The target is a DUF1795 domain-containing protein from a Candidatus Woesearchaeota archaeon.

Target sequence: MEFSAVLNELEASNEYKSWKQEHPKSYLAHAFMLMDDANKDTWQLGYYNSDNTITTFMVSPKIIEVIPDQEILRSENEILELSREISASYEQALKSAAEFRTLHHPREVPLKTFFILQQVPSGPVYNITFFFQSMKTLNVKVSASDGKIVSNSFQALMEFDKPLK

Starting minibinder: MRRLEELSLEEAKELAKRILKRAREERGDPDPDDDYIIIDLPPVIPPGIAKVFGVLIAANSRIKNPEDLRAVRDLLRDWLRE

Modelled complex:
Amino acid sequence: MEFSAVLNELEASNEYKSWKQEHPKSYLAHAFMLMDDANKDTWQLGYYNSDNTITTFMVSPKIIEVIPDQEILRSENEILELSREISASYEQALKSAAEFRTLHHPREVPLKTFFILQQVPSGPVYNITFFFQSMKTLNVKVSASDGKIVSNSFQALMEFDKPLK
Amino acid sequence: MRRLEELSLEEAKELAKRILKRAREERGDPDPDDDYIIIDLPPVIPPGIAKVFGVLIAANSRIKNPEDLRAVRDLLRDWLRE
Repeated sequence: MEFSAVLNELEASNEYKSWKQEHPKSYLAHAFMLMDDANKDTWQLGYYNSDNTITTFMVSPKIIEVIPDQEILRSENEILELSREISASYEQALKSAAEFRTLHHPREVPLKTFFILQQVPSGPVYNITFFFQSMKTLNVKVSASDGKIVSNSFQALMEFDKPLK
Repeated sequence: MRRLEELSLEEAKELAKRILKRAREERGDPDPDDDYIIIDLPPVIPPGIAKVFGVLIAANSRIKNPEDLRAVRDLLRDWLRE
């Protein structure tokens, strides 16, 4: 189910409407999906609250679950409201990232993949991360406005300083 | 070794703080600019992946201590094999 359809289903629900009446200043900060078999059909829609917590709505084909007022882990960057006008689908973004991965890192074996659809100052982006069996990662950011790759980074998960000394 | 799913977010954050503090002490360098994140942190990390990011922050601390390295690697391997 695509982002706009999932968001429409959530915001039409009684669960969301009741919650929103008590949280009028809260806003959608991101949409997240872990692409493993257990999680690949569940959207995690994160609403940032004025008390610096997040409420997550877990949306799957038949279930809406609310996890309110969770403690957050954040960077120093401003938390911007996610645009509702998402032109590129997450499937298109994942395909573009996977094609990039295969072309540039053909020997890497991906074990986990997730994306965070989030707002940055230049627009909405799919922040896609592949974790490899080699204990390395590939991060690919894809514009949710036009589906083009904006940036990438390939790095080891762990750096052990002693081997280089 | 505890599995990643068995950690709370607060426990993952405390693990990262402890390992970062020890790594800084072992380097003898108080400059926080020597710390860096292998993966760009989003402005807010979705709770569904926050424990992994807590462990990744620890992993990015240039770990010298072999026990800390093994602990972080084991947590990540466990998660990768789920």

All structures here are computed, and every effect on binding is a judgement drawn from a predicted interface rather than a measurement.

The P42T mutant gives a large predicted loss against the starting design. Pro42, in a long binder loop, rests against target Ile116 and makes a backbone hydrogen bond to target Ser75. With threonine there, the binder cannot be placed reliably. Proline restricts the backbone, so its ring may hold the loop in a shape that fits the target.

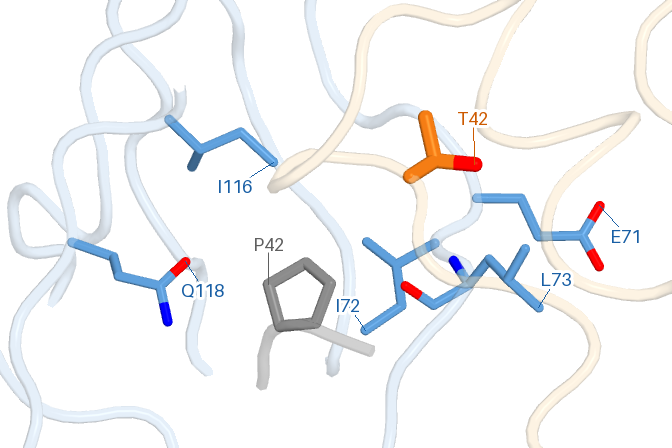
P42T laid onto the earlier pose near target Leu73 and Ile116, with the old side chain gray, the new one orange and target residues blue. The close-ups each come from a single predicted structure, whose polar contacts are dashed; only those that persist from model to model count as bonds in the text.

Together, I37T, R62H, N65D and L76Y are predicted to be deleterious. In the binder's third helix, Tyr76 keeps leucine's contact with target Met135, reaches Phe131 and Leu157, and hydrogen-bonds to the Phe132 backbone. However, His62 gives up arginine's contact with target Glu159, and binder Ile38 loses its backbone bond to target Gln155. Thr37 and Asp65 make no lasting contact. The loop losses may outweigh what the tyrosine adds.

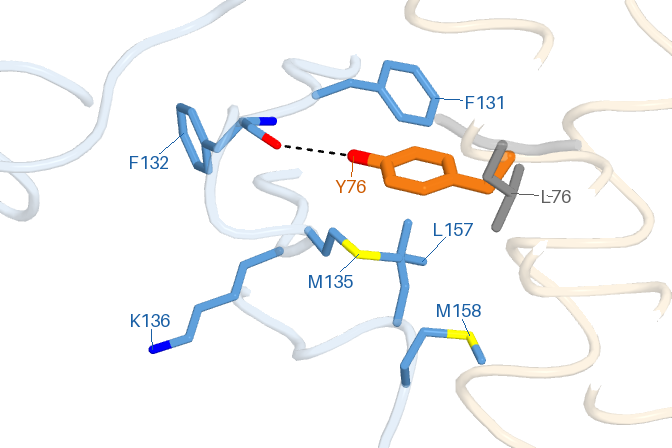
L76Y beside target Phe131, Phe132, Met135 and Leu157.

For P46Y, the predicted effect is strongly negative. Pro46 sits just before the binder's second helix, nestled against target His30, Phe32 and Ile116. The mutant has no dependable placement, which suggests that this spot suits a compact, rigid ring better than a long aromatic side chain.

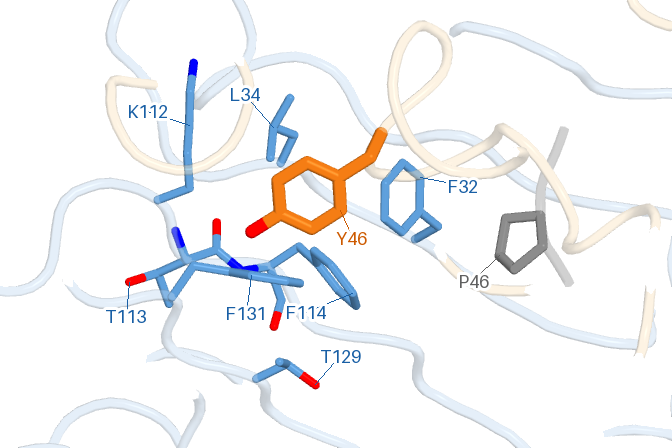
P46Y laid onto the earlier pose near target Phe32, Phe114 and Phe131.

A mutant carrying I37N, I38L, A50Y and R62N shows a predicted loss. The three loop positions all fall away from the target, so Ile38's bond to target Gln155 and Arg62's contact with target Glu159 disappear. Tyr50, for all its bulk, only grazes target Glu71 and Leu73. The binder shifts, breaking the salt bridge from its Lys13 to target Glu71 and separating its Phe53 from target Phe114.

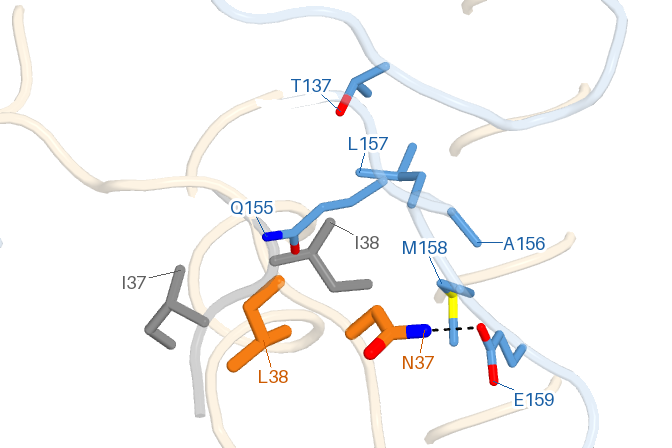
I38L and I37N near target Thr137 and Gln155.

G48P brings a predicted gain. Gly48, near the start of the second helix, only brushes target Phe32 and Gln44, whereas proline lies against the Phe32 ring. Proline is well tolerated in a helix's first turn, and here it probably adds both stiffness and nonpolar surface. Elsewhere, binder Ala59 gains target Met158, while binder Leu80 leaves target Leu111 and Lys112. This mutant becomes the current lead, and G48P is carried forward.

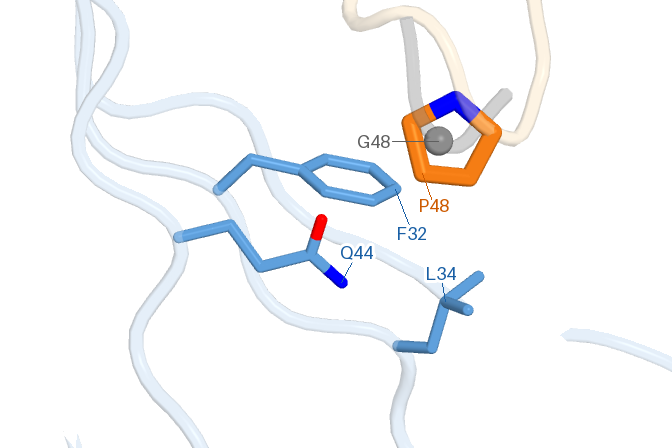
G48P beside target Phe32, Leu34 and Gln44.

Adding L56F, L69F, L80P and E82Q to the current lead is predicted to be deleterious. Phe56 keeps leucine's partners, target Phe131 and Leu157, and Phe69 adds target Met158. Pro80 trades target Met135 for Leu111 and Lys112, and the Gln82 backbone bonds to that lysine. The new contacts do not explain the loss. Proline may distort the end of the third helix, and binder Lys13, Ile57 and Ala59 each give up an interaction.

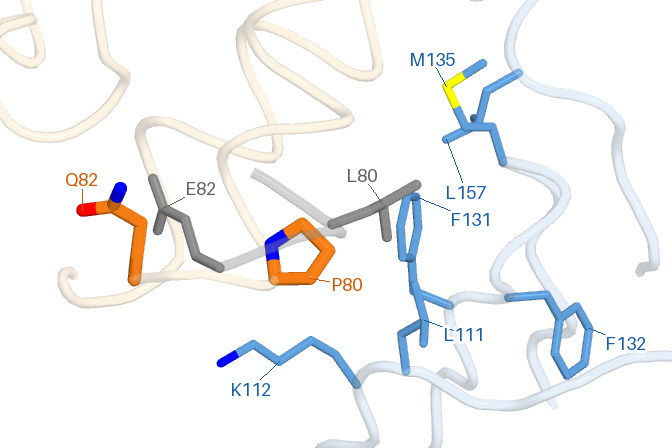
L80P and E82Q near target Leu111, Lys112 and Phe131.

The combination of P46F, K64S, R73H and L76K produces a large predicted loss, with no trustworthy binding arrangement. Phenylalanine at 46 resembles the tyrosine that was costly alone. In the third helix, Arg73 and Leu76 had both covered target Met135 and Met158, a greasy surface unlikely to welcome a lysine's charge at 76. Lys64 had only skimmed target Asp161. The cost cannot be divided among these swaps.

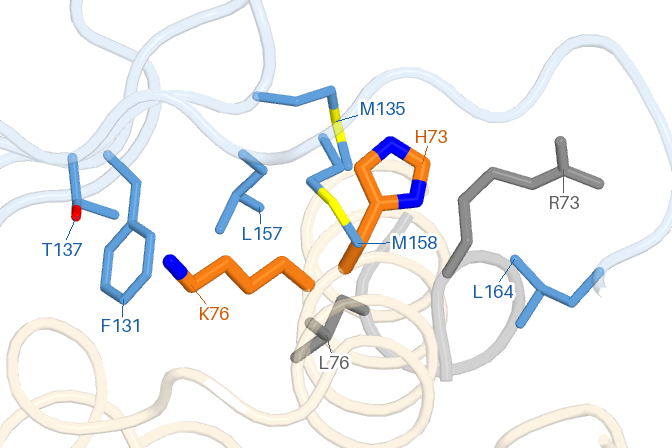
L76K and R73H near target Met135, Met158 and Leu164.

P42F is predicted to be strongly deleterious. The binder adopts another orientation, in which Phe42 meets target Phe32 in place of proline's partners, Ile116 and Ser75. Since both a small polar residue and a large nonpolar one fare badly, proline's particular shape seems to matter.

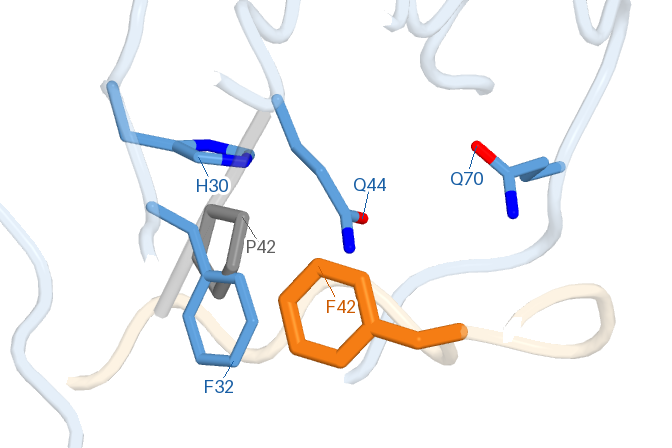
P42F, with the old binder laid onto the new pose, near target His30 and Phe32.

With D40E, I45Q, F53L and G54M, the predicted effect is strongly negative, and the binder docks differently. Asp40 had formed a salt bridge with target Lys141, but Glu40 lies by target Gln70. Gln45 loses isoleucine's backbone pairing and side-chain contact with target Leu73. Leu53 leaves target Phe114, while Met54 now meets that ring and Phe32. Several anchors change at once, so the rearrangement cannot be traced to one.

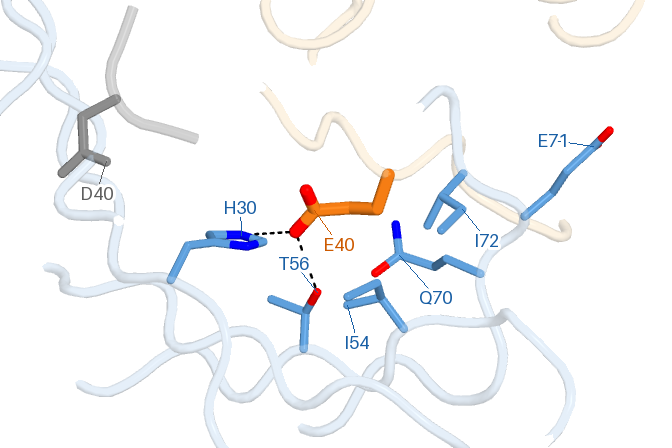
D40E, with the old binder laid onto the new pose, near target Gln70 and Glu71.

A large predicted loss follows from L9F, I39M, I45M and P48S. Ser48 replaces proline's contact with target Phe32 with a hydrogen bond to target Gln44, plausibly undoing the earlier benefit. Met45 stays paired with target Leu73 but leaves Arg74, and Met39 lets go of target Thr137. In the first helix, Phe9 exchanges target Ile72 for Leu73, while nearby binder Lys13 loses its hold on both.

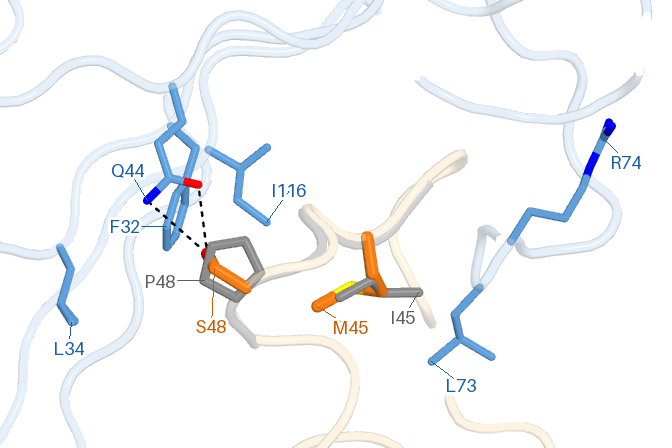
I45M and P48S near target Phe32, Gln44 and Leu73.

The mutant with E10Q, P46A, G54A and L56R is predicted to be strongly deleterious. Gln10 removes a negative charge near target Glu71, which should help, and Ala54 skims target Leu73 as glycine did. But Ala46 loses all of proline's contacts, and Arg56 abandons target Phe131 and Leu157 to hydrogen-bond with Gln155. The binder slips from its position, perhaps because the new polar bonds cannot replace the lost nonpolar packing.

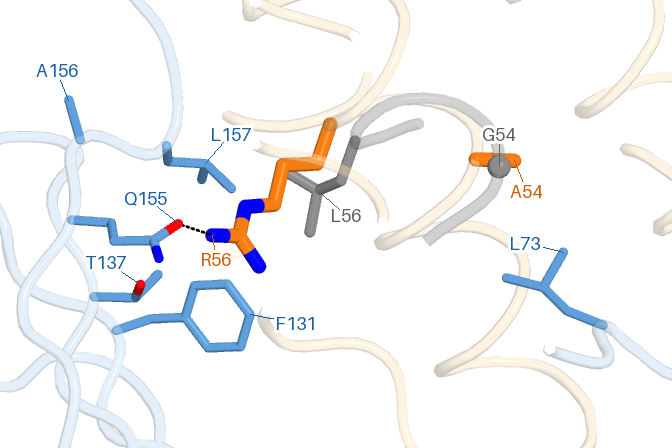
L56R and G54A near target Leu73, Phe131 and Gln155.

Swapping in I49E, F53H, L56P and S61Q gives a large predicted loss and leaves the binder's position uncertain. Ile49, Phe53 and Leu56 form the face of the second helix that covers target Phe32, Phe114, Phe131 and Leu157. Charged or polar groups suit this surface poorly, and a mid-helix proline probably disrupts the helix itself. Ser61 had only marginal contact with target Glu159.

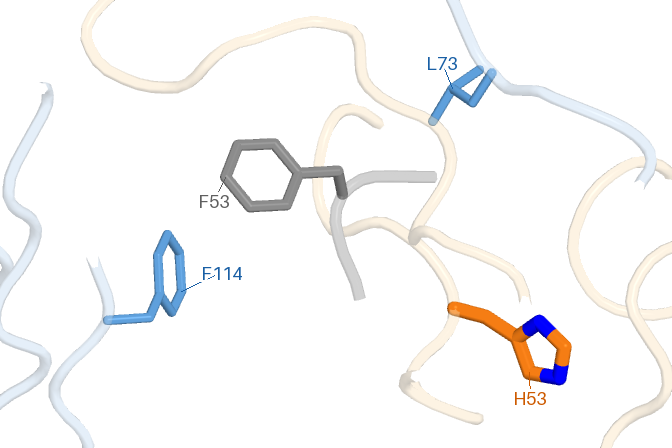
F53H laid onto the earlier pose near target Leu73 and Phe114.

The predicted effect of E10A, I38Q, P43I and L76A is strongly negative, and no reliable complex emerges. Pro43 had paired its backbone with target Ser75 and leaned on Asn77 and Ile79, so isoleucine may loosen the loop. Ala76 probably falls short of the target methionines that leucine covered. The mutant also changes Ile38, which held target Gln155, and Glu10, which sat near the like-charged target Glu71.

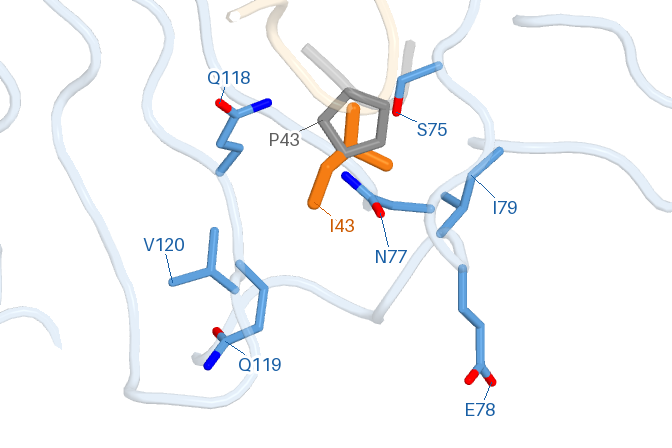
P43I beside target Ser75, Asn77 and Ile79.

N60R is predicted to be neutral. Asn60, at the end of the second helix, has no regular partner. Arginine hydrogen-bonds to target Gln155 and the Ala156 backbone and forms a salt bridge with Glu159. Meanwhile, binder Lys13 loses its salt bridge, and binder Ile57 and Arg73 lose nonpolar contacts. These changes may cancel out, and the swap is not retained here.

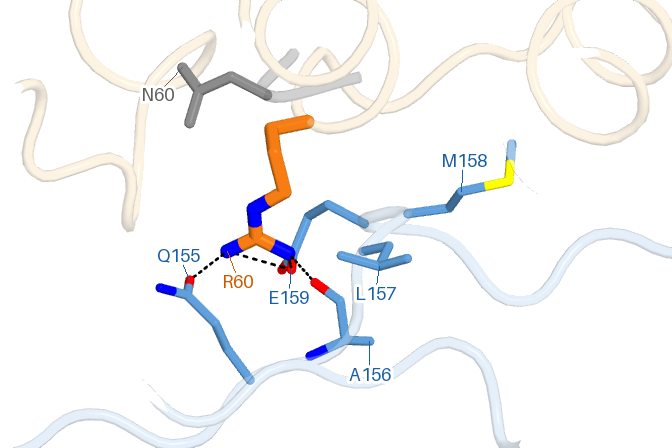
N60R beside target Gln155, Ala156 and Glu159.

P42M causes a large predicted loss, with the binder no longer settling convincingly. Methionine is flexible and nonpolar enough that it might have covered target Ile116. Its result, alongside those for threonine and phenylalanine, again suggests that the loop depends on proline's geometry.

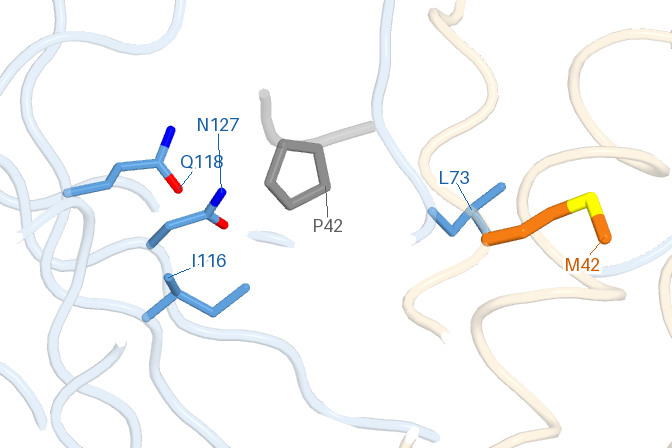
P42M laid onto the earlier pose near target Leu73, Ile116 and Gln118.

Combining Y36R, I45V, N60R and L69I is predicted to be beneficial. Arg60 again engages target Gln155, Ala156 and Glu159. Val45 preserves the backbone pairing and contact with target Leu73, and neighbouring binder Val44 gains target His30. Ile69 keeps target Phe160 but drops Leu164, and position 36 stays off the interface. Binder Pro42 loses its bond to target Ser75, so that bond appears dispensable. Because N60R alone was neutral, the gain seems to need at least one companion swap. All four are carried into the current lead.

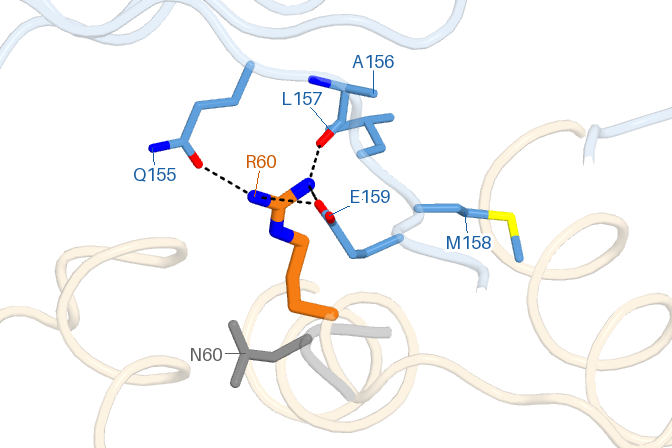
N60R near target Gln155, Ala156, Leu157 and Glu159.

I37E, G54H, L56I and I63Y together yield a predicted gain. His54 rests on target Leu73, which glycine scarcely reached, and binder Ile57 regains that same leucine. Tyr63 meets target Leu164, where isoleucine had only brushed the target's nearby loop. Ile56 keeps target Phe131 and Leu157, and Glu37 has no partner. Binder Leu9 and Lys13 lose some contacts, but better coverage of the two target leucines may compensate. No swap is tested alone, and all four are kept.

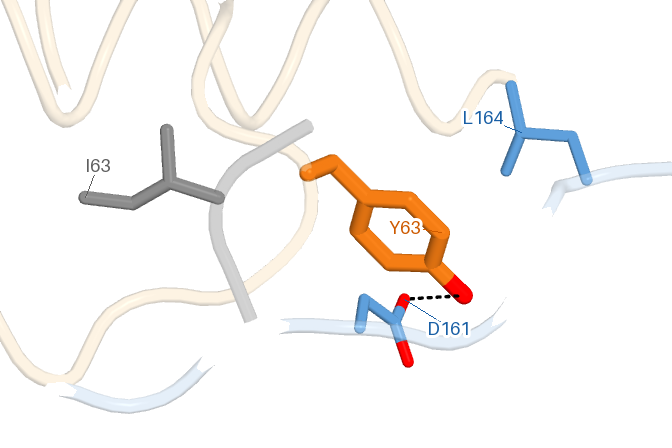
I63Y beside target Asp161 and Leu164.

This mutant is the best design overall, with a confidently modelled interface and a large predicted gain over the start. It carries Y36R, I37E, I45V, G48P, G54H, L56I, N60R, I63Y and L69I.

Final sequence: MRRLEELSLEEAKELAKRILKRAREERGDPDPDDDREIIDLPPVVPPPIAKVFHVIIAARSRYKNPEDIRAVRDLLRDWLRE

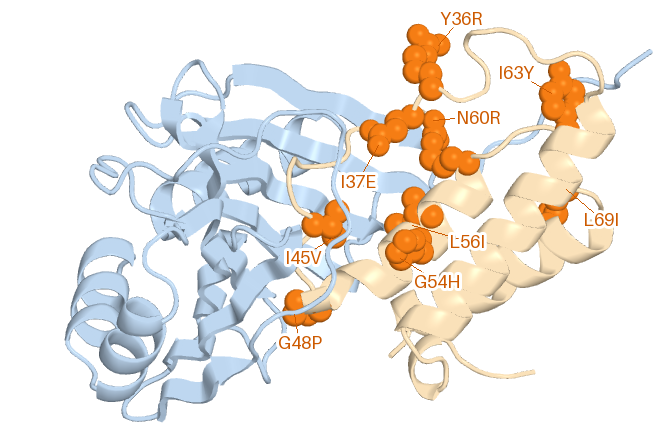
The whole final complex, with the target pale blue, the binder pale orange and side chains that differ from the start as orange spheres.

The predictions favor a binder with a stiff, proline-rich stretch at positions 42 to 48. The firmest evidence is for Pro42 against target Ile116, Pro46 against target His30, Phe32 and Ile116, and Pro48 against target Phe32. Between them, binder Pro43 and a branched nonpolar residue at 45 pair their backbones with target Ser75 and Leu73.

The helices appear to need nonpolar faces, though this evidence comes from combined swaps. Binder Ile49, Phe53 and a leucine or isoleucine at 56 cover the target's phenylalanines, while His54 and Ile57 cover target Leu73. Binder Tyr63, Ile69, Val72, Trp79 and Leu80 extend the packing over target Leu164, Phe160, Met158, Phe131 and Met135. Polar links complete the interface, from binder Lys13 to target Glu71, binder Asp40 to target Lys141, and binder Arg60 to the target Ala156 backbone.

The predictions argue against replacing Pro42 or Pro46 and, less directly, against putting charges on the nonpolar faces or prolines beyond a helix's first turn. Extra hydrogen bonds alone are not predicted to improve binding, least of all when they displace nonpolar packing.